The target is a bacterial DUF1659 domain-containing protein, possibly just one domain of it.

Target sequence: MSKINHITIVLSFTKVDANGKQTEFKRRFANINPDASNDQIKTFSKLIERLTGETYNNIELIKSLSI

Starting binder: GEAEEELRREVRELKEVARELLKSRPSRPFRTIATKEDEELIEVLREIYRAMRPLFGDGADAALLEFLKSPENPFLGAILRFAFEKFEELERAQ

Here is the predicted structure of the unmutated complex.
Amino acid sequence: MSKINHITIVLSFTKVDANGKQTEFKRRFANINPDASNDQIKTFSKLIERLTGETYNNIELIKSLSI
Amino acid sequence: GEAEEELRREVRELKEVARELLKSRPSRPFRTIATKEDEELIEVLREIYRAMRPLFGDGADAALLEFLKSPENPFLGAILRFAFEKFEELERAQ
């Protein structure tokens, strides 16, 4: 059975430039404890939203596996 | 090891940036009044770090520094200045 070594979360948000063009941006946080709960990750993302003023429309979890 | 040495260097850099901000600070606007927004910012930073500790374990300090140094945070200097001055104010009150 494979073991998850680390999790990377990716928070997605959109900015509108001066021409009205929407561009998607992502913030990555690597080396997250594989035991982290979804609630901990959601709480963390909400705090980052409060600090930055960004609104994340998607949270991705990327899991690194050992074989 | 190498990761531990890099973390120590990054912490020193953060402390030096905060020290430079405090050297040049105007004393009057921050001396007697902290706005509600100022206090909220400090608490958000404390909550972020507290949330990062279980998520990143021993790497939480490095992760916070990397986030604060991100080019997507154009207000890094302002955040650091405010946080450091708020910590100084809290230490004085104790």

Every structure here is predicted, and every statement about binding is inferred from those predictions rather than measured.

## Proline at 51

What does A51P do in the binder's third helix?

It causes a large predicted loss. Ala51 lightly touches target Phe44 and Leu47, whereas the proline design cannot be placed reliably on the target. Proline lacks a backbone amide hydrogen and probably distorts this interface helix.

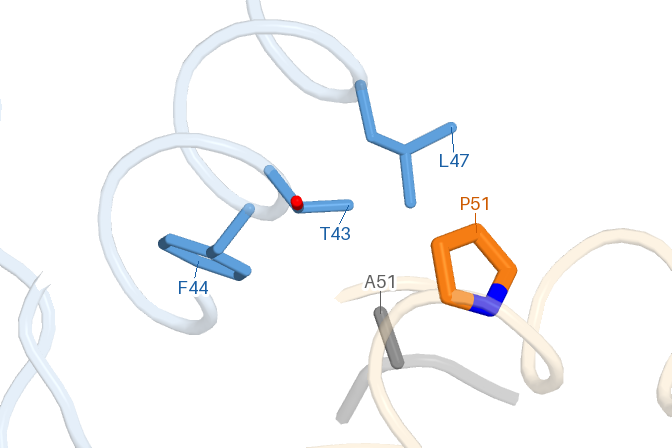
A51P near target Thr43, Phe44 and Leu47, with the old side chain gray, the new one orange and target residues blue. Each close-up shows one of several predicted models, with close polar atoms joined by dashes; a bond that most other predictions lack is treated as absent in the text.

## Proline at 63

How does A63P fare in the fourth helix?

Predicted binding is improved, and this design becomes the current lead. Ala63 has no stable target contact, and Pro63 only grazes target Asn31, but the binder shifts. Its Arg28 and Pro29 now meet target Gly53 and Thr52, respectively, and its Thr32 hydrogen-bonds to the Thr52 backbone.

In exchange, binder Ile48, Phe56 and Phe67 let go of target Ile48, Phe29 and Arg27, respectively. The benefit seems to come from this repositioning more than from proline's own contact.

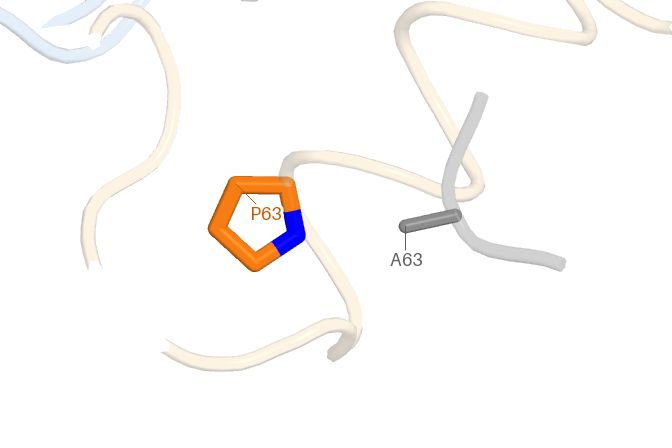
A63P, with the old binder laid onto the new pose and no target residue close enough to draw.

## Asparagine at 72

What happens with E72N, in a binder loop?

The mutation is computed to be strongly unfavorable. Glu72 holds no lasting target contact in the current lead, yet asparagine leaves the binding pose uncertain. The contacts do not explain this.

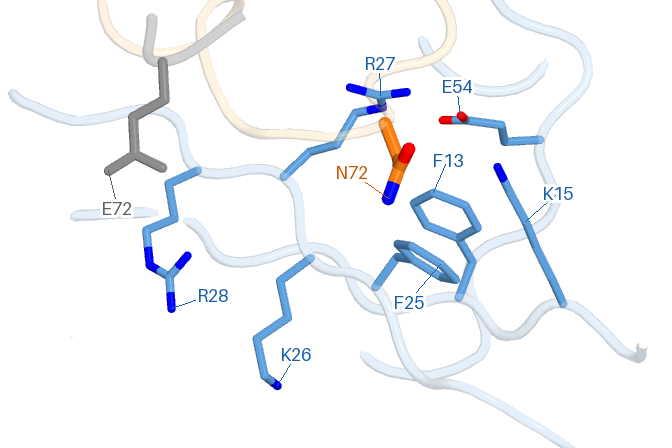
E72N laid onto the earlier pose, near target Lys15, Arg27 and Arg28.

## Leucine at 63

How does P63L compare with the current lead?

Predicted binding is sharply reduced. Pro63 only brushes target Asn31, but with leucine no dependable pose emerges. Since proline outperforms both alanine and leucine, its constraint on the backbone may be what matters, so Pro63 stays.

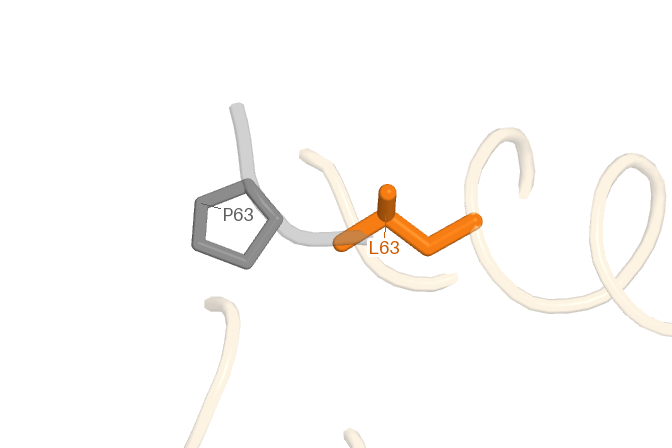
P63L laid onto the earlier pose, with no target residue close enough to draw.

## Lysine at 47

What comes of E47K, a charge reversal in the third helix?

The result is a large predicted loss. Binder Glu47 lies against target Leu47 and forms a salt bridge with target Arg50. Lysine would put like charges together, which may be why the model finds no convincing complex.

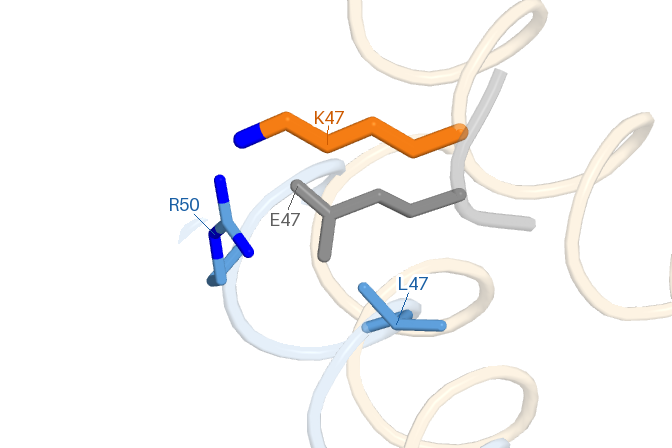
E47K laid onto the earlier pose, beside target Leu47 and Arg50.

## Methionine at 72

What is the effect of E72M in the loop?

Predicted binding is essentially unchanged, and the current lead keeps Glu72. Neither side chain engages the target steadily. Methionine is uncharged but long and flexible like glutamate, which suggests that the negative charge is dispensable.

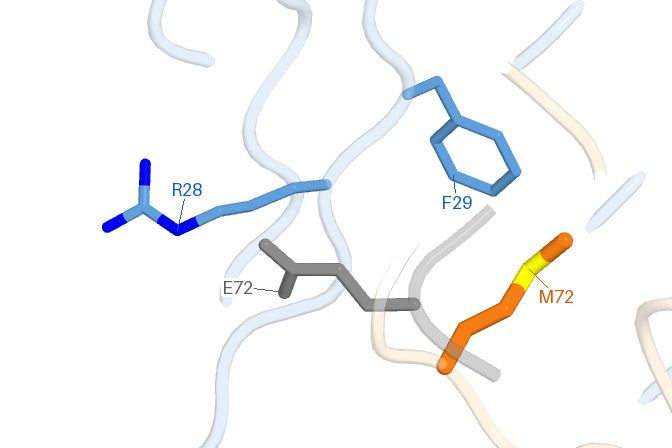
E72M near target Arg28 and Phe29.

## Lysine at 44

How does the third helix respond to V44K?

Predicted binding is greatly reduced. Binder Val44 rests against target Arg50, while the lysine design has no trustworthy pose. A compact nonpolar group can sit along arginine's hydrocarbon stem, but a long, positively charged one is probably crowded and repelled.

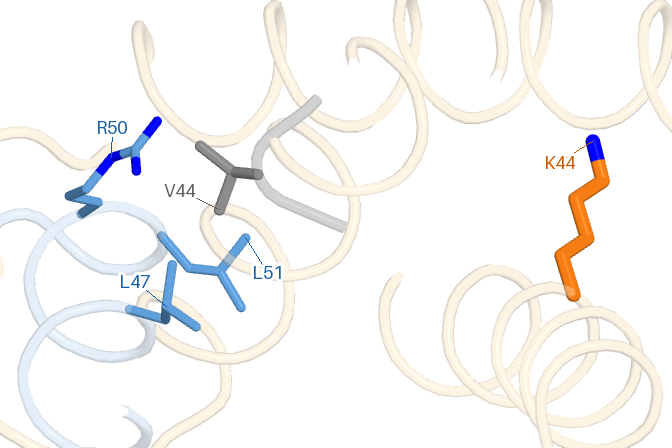
V44K laid onto the earlier pose, near target Leu47, Arg50 and Leu51.

## Isoleucine at 80

What does L80I do in the fifth helix?

It brings a large predicted loss. Leucine and isoleucine both contact target Phe29 and Ile48, so the contacts alone give no explanation. Isoleucine branches closer to the backbone and may fit this nonpolar patch, or the binder's own core, less well.

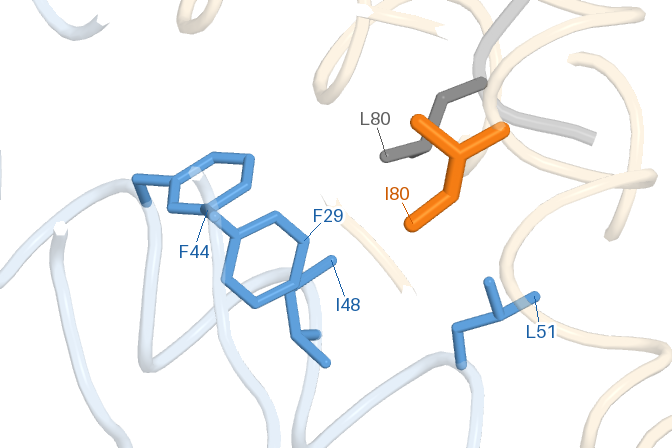
L80I among target Phe29, Phe44, Ile48 and Leu51.

## Tyrosine at 67

Does F67Y make a difference in the fourth helix?

It is computed to be roughly neutral and is not carried forward. Either ring lies against target Phe29. Tyrosine's hydroxyl apparently has room but adds nothing useful.

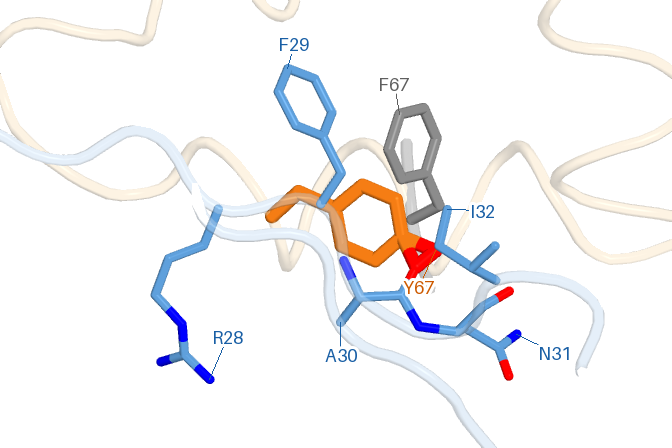
F67Y near target Phe29, Asn31 and Ile32, with the old binder laid onto the new pose.

## Aspartate at 80

How does L80D turn out?

The mutation is computed to be highly unfavorable. Leucine's contacts with target Phe29 and Ile48 give way to an unresolved pose, and burying a charge against these nonpolar residues would be costly. Taken with the isoleucine result, this suggests that both shape and hydrophobicity matter here.

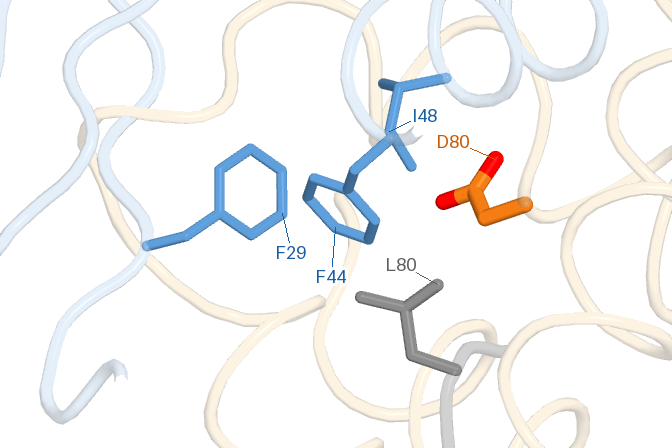
L80D laid onto the earlier pose, near target Phe29, Phe44 and Ile48.

## Phenylalanine at 76

What follows from L76F in the fifth helix?

Predicted binding is much reduced. Binder Leu76 nestles against target Arg27 and Thr52, but the phenylalanine design cannot be positioned with confidence. The ring is also hydrophobic, so its size and flat shape are the likelier problem.

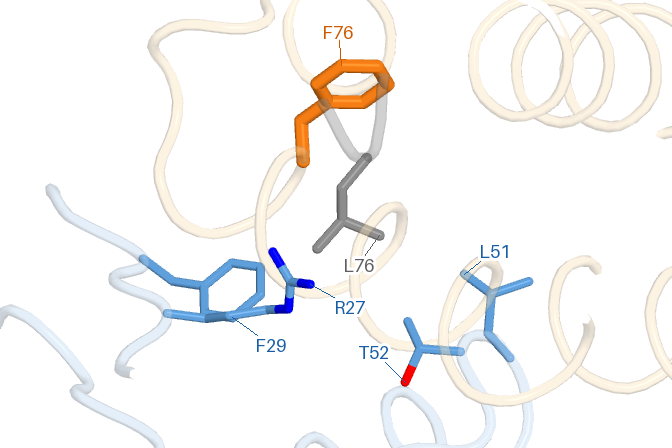
L76F laid onto the earlier pose, among target Arg27, Phe29, Leu51 and Thr52.

## Alanine at 54

What does P54A do in the third helix?

It gives a predicted gain and joins A63P in the current lead. Pro54 only skims target Gln40, whereas Ala54 sits against it and forms a hydrogen bond to it through the binder's backbone. Binder Leu55 also gains contact with target Ile41, and Phe67 with target Phe44. Removing proline restores an amide hydrogen and may let the helix settle closer.

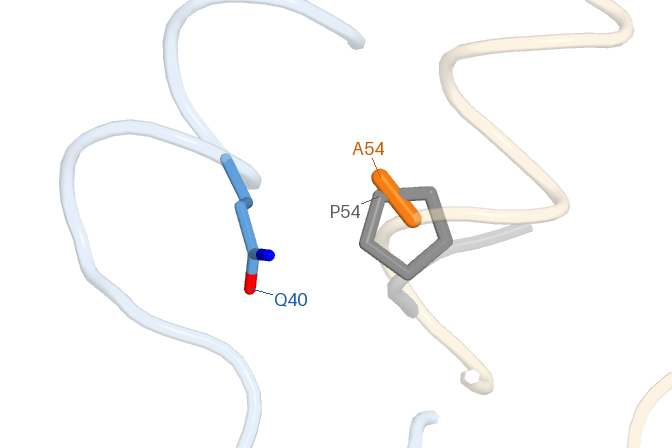
P54A beside target Gln40.

## Aspartate at 72

How does E72D, which shortens the side chain and keeps its charge, perform?

It produces a large predicted loss. Glu72 now grazes target Arg28, while Asp72 forms a salt bridge with target Lys15 in a shifted pose. Binder Phe56 gains target Phe29 and Phe44, and Phe67 gains target Ile48. However, binder Pro29 and Thr32 lose target Thr52, and Leu55 loses target Ile41.

A new salt bridge need not mean a better interface. With asparagine also disfavored and methionine tolerated, short polar side chains may disturb this loop.

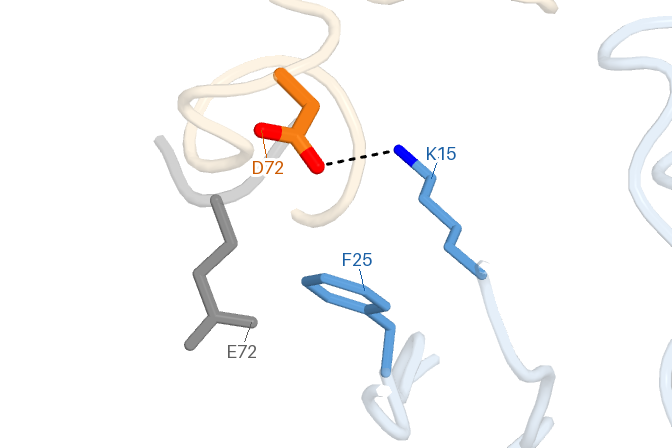
E72D near target Lys15 and Phe25, with the old binder laid onto the new pose.

## Alanine at 45

What is the outcome of L45A in the third helix?

Predicted binding is heavily reduced. Leu45 only just reaches target Leu51, and alanine makes no steady contact. Binder Met52 also loses target Phe44, so the leucine may help hold the helix in position.

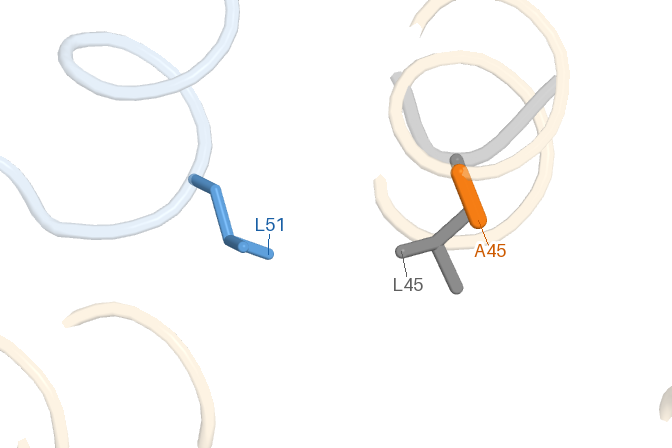
L45A near target Leu51.

## Lysine at 76

How does L76K affect the design?

It is computed to be very unfavorable. In the current lead Leu76 leans on target Phe29, and with lysine the model settles on no reliable arrangement. A long, charged side chain probably suits this snug site poorly.

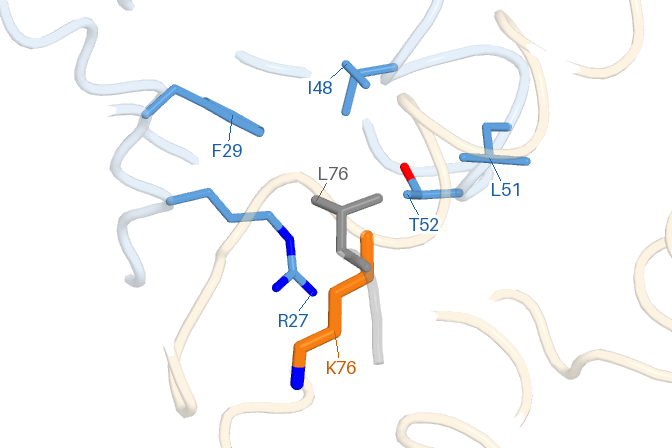
L76K laid onto the earlier pose, among target Arg27, Phe29, Ile48, Leu51 and Thr52.

## Valine at 41

What happens when L41V trims a side chain in the third helix?

A large predicted loss follows. Leucine's light touch on target Leu51 disappears with valine. So faint a contact hardly explains the effect, and valine's weaker helix preference or poorer packing within the binder may contribute.

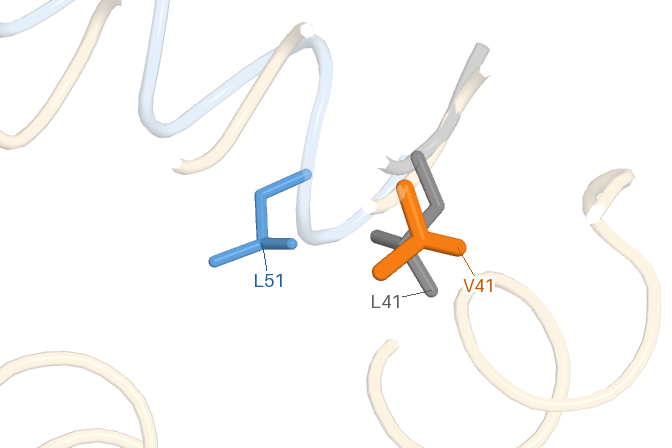
L41V near target Leu51.

## Valine at 48

What about I48V, further along the same helix?

Predicted binding stays about level, and the current lead retains isoleucine. Binder Ile48 presses against target Leu47 and Leu51, while valine only brushes Leu47. Valine keeps the same branching near the backbone, which may be enough here.

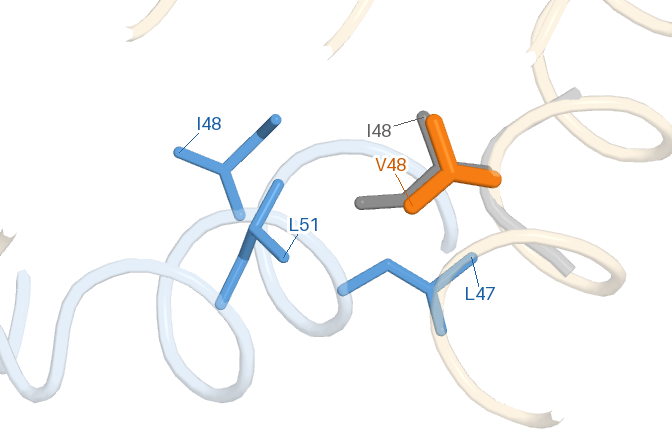
I48V near target Leu47, Ile48 and Leu51.

## Histidine at 76

How does the fifth helix take L76H?

The mutation leads to a large predicted loss. Leu76 contacts target Phe29, but the histidine design has no credible pose. Phenylalanine, lysine and histidine all fare poorly, suggesting that this site needs leucine's compact, aliphatic shape.

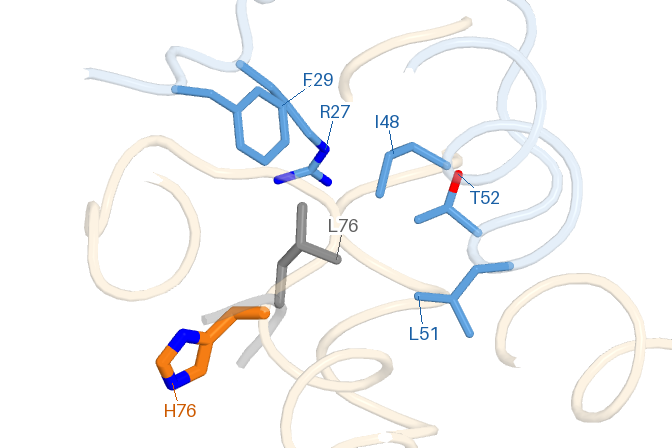
L76H laid onto the earlier pose, among target Arg27, Phe29, Ile48, Leu51 and Thr52.

## What the target wants

The best design is P54A/A63P, with a confidently modelled interface and a large predicted gain over the start.

Final binder: GEAEEELRREVRELKEVARELLKSRPSRPFRTIATKEDEELIEVLREIYRAMRALFGDGADAPLLEFLKSPENPFLGAILRFAFEKFEELERAQ

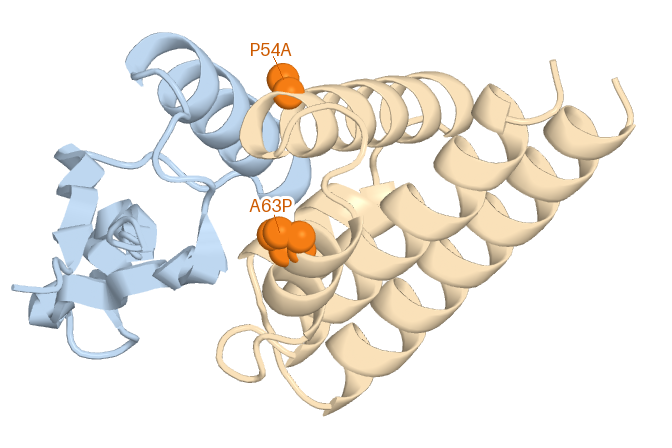
The final complex, with the target pale blue, the binder pale orange and the side chains changed by P54A/A63P as orange spheres.

The predictions favor a largely nonpolar face covering target Phe29, Ile32, Phe44, Leu47 and Leu51. Binder Val44, Ile48, Ala51, Met52 and Leu55 line the target's helix, while Phe67, Leu76 and Leu80 gather around target Phe29. Hydrogen bonds from binder Thr32, Lys36 and Ala54 reach target Thr52, Arg50 and Gln40, respectively.

On the binder, they favor proline at 63, alanine at 54, and leucine at 41, 45, 76 and 80, even where its contact looks slight. Valine at 48, tyrosine at 67 and methionine at 72 are tolerated without predicted benefit.

They disfavor proline at 51, lysine at 44 or 47 near target Arg50, and short polar residues at 72. They also argue against smaller side chains at 41 and 45, rings at 76, charges at 76 or 80, and even isoleucine in place of Leu80.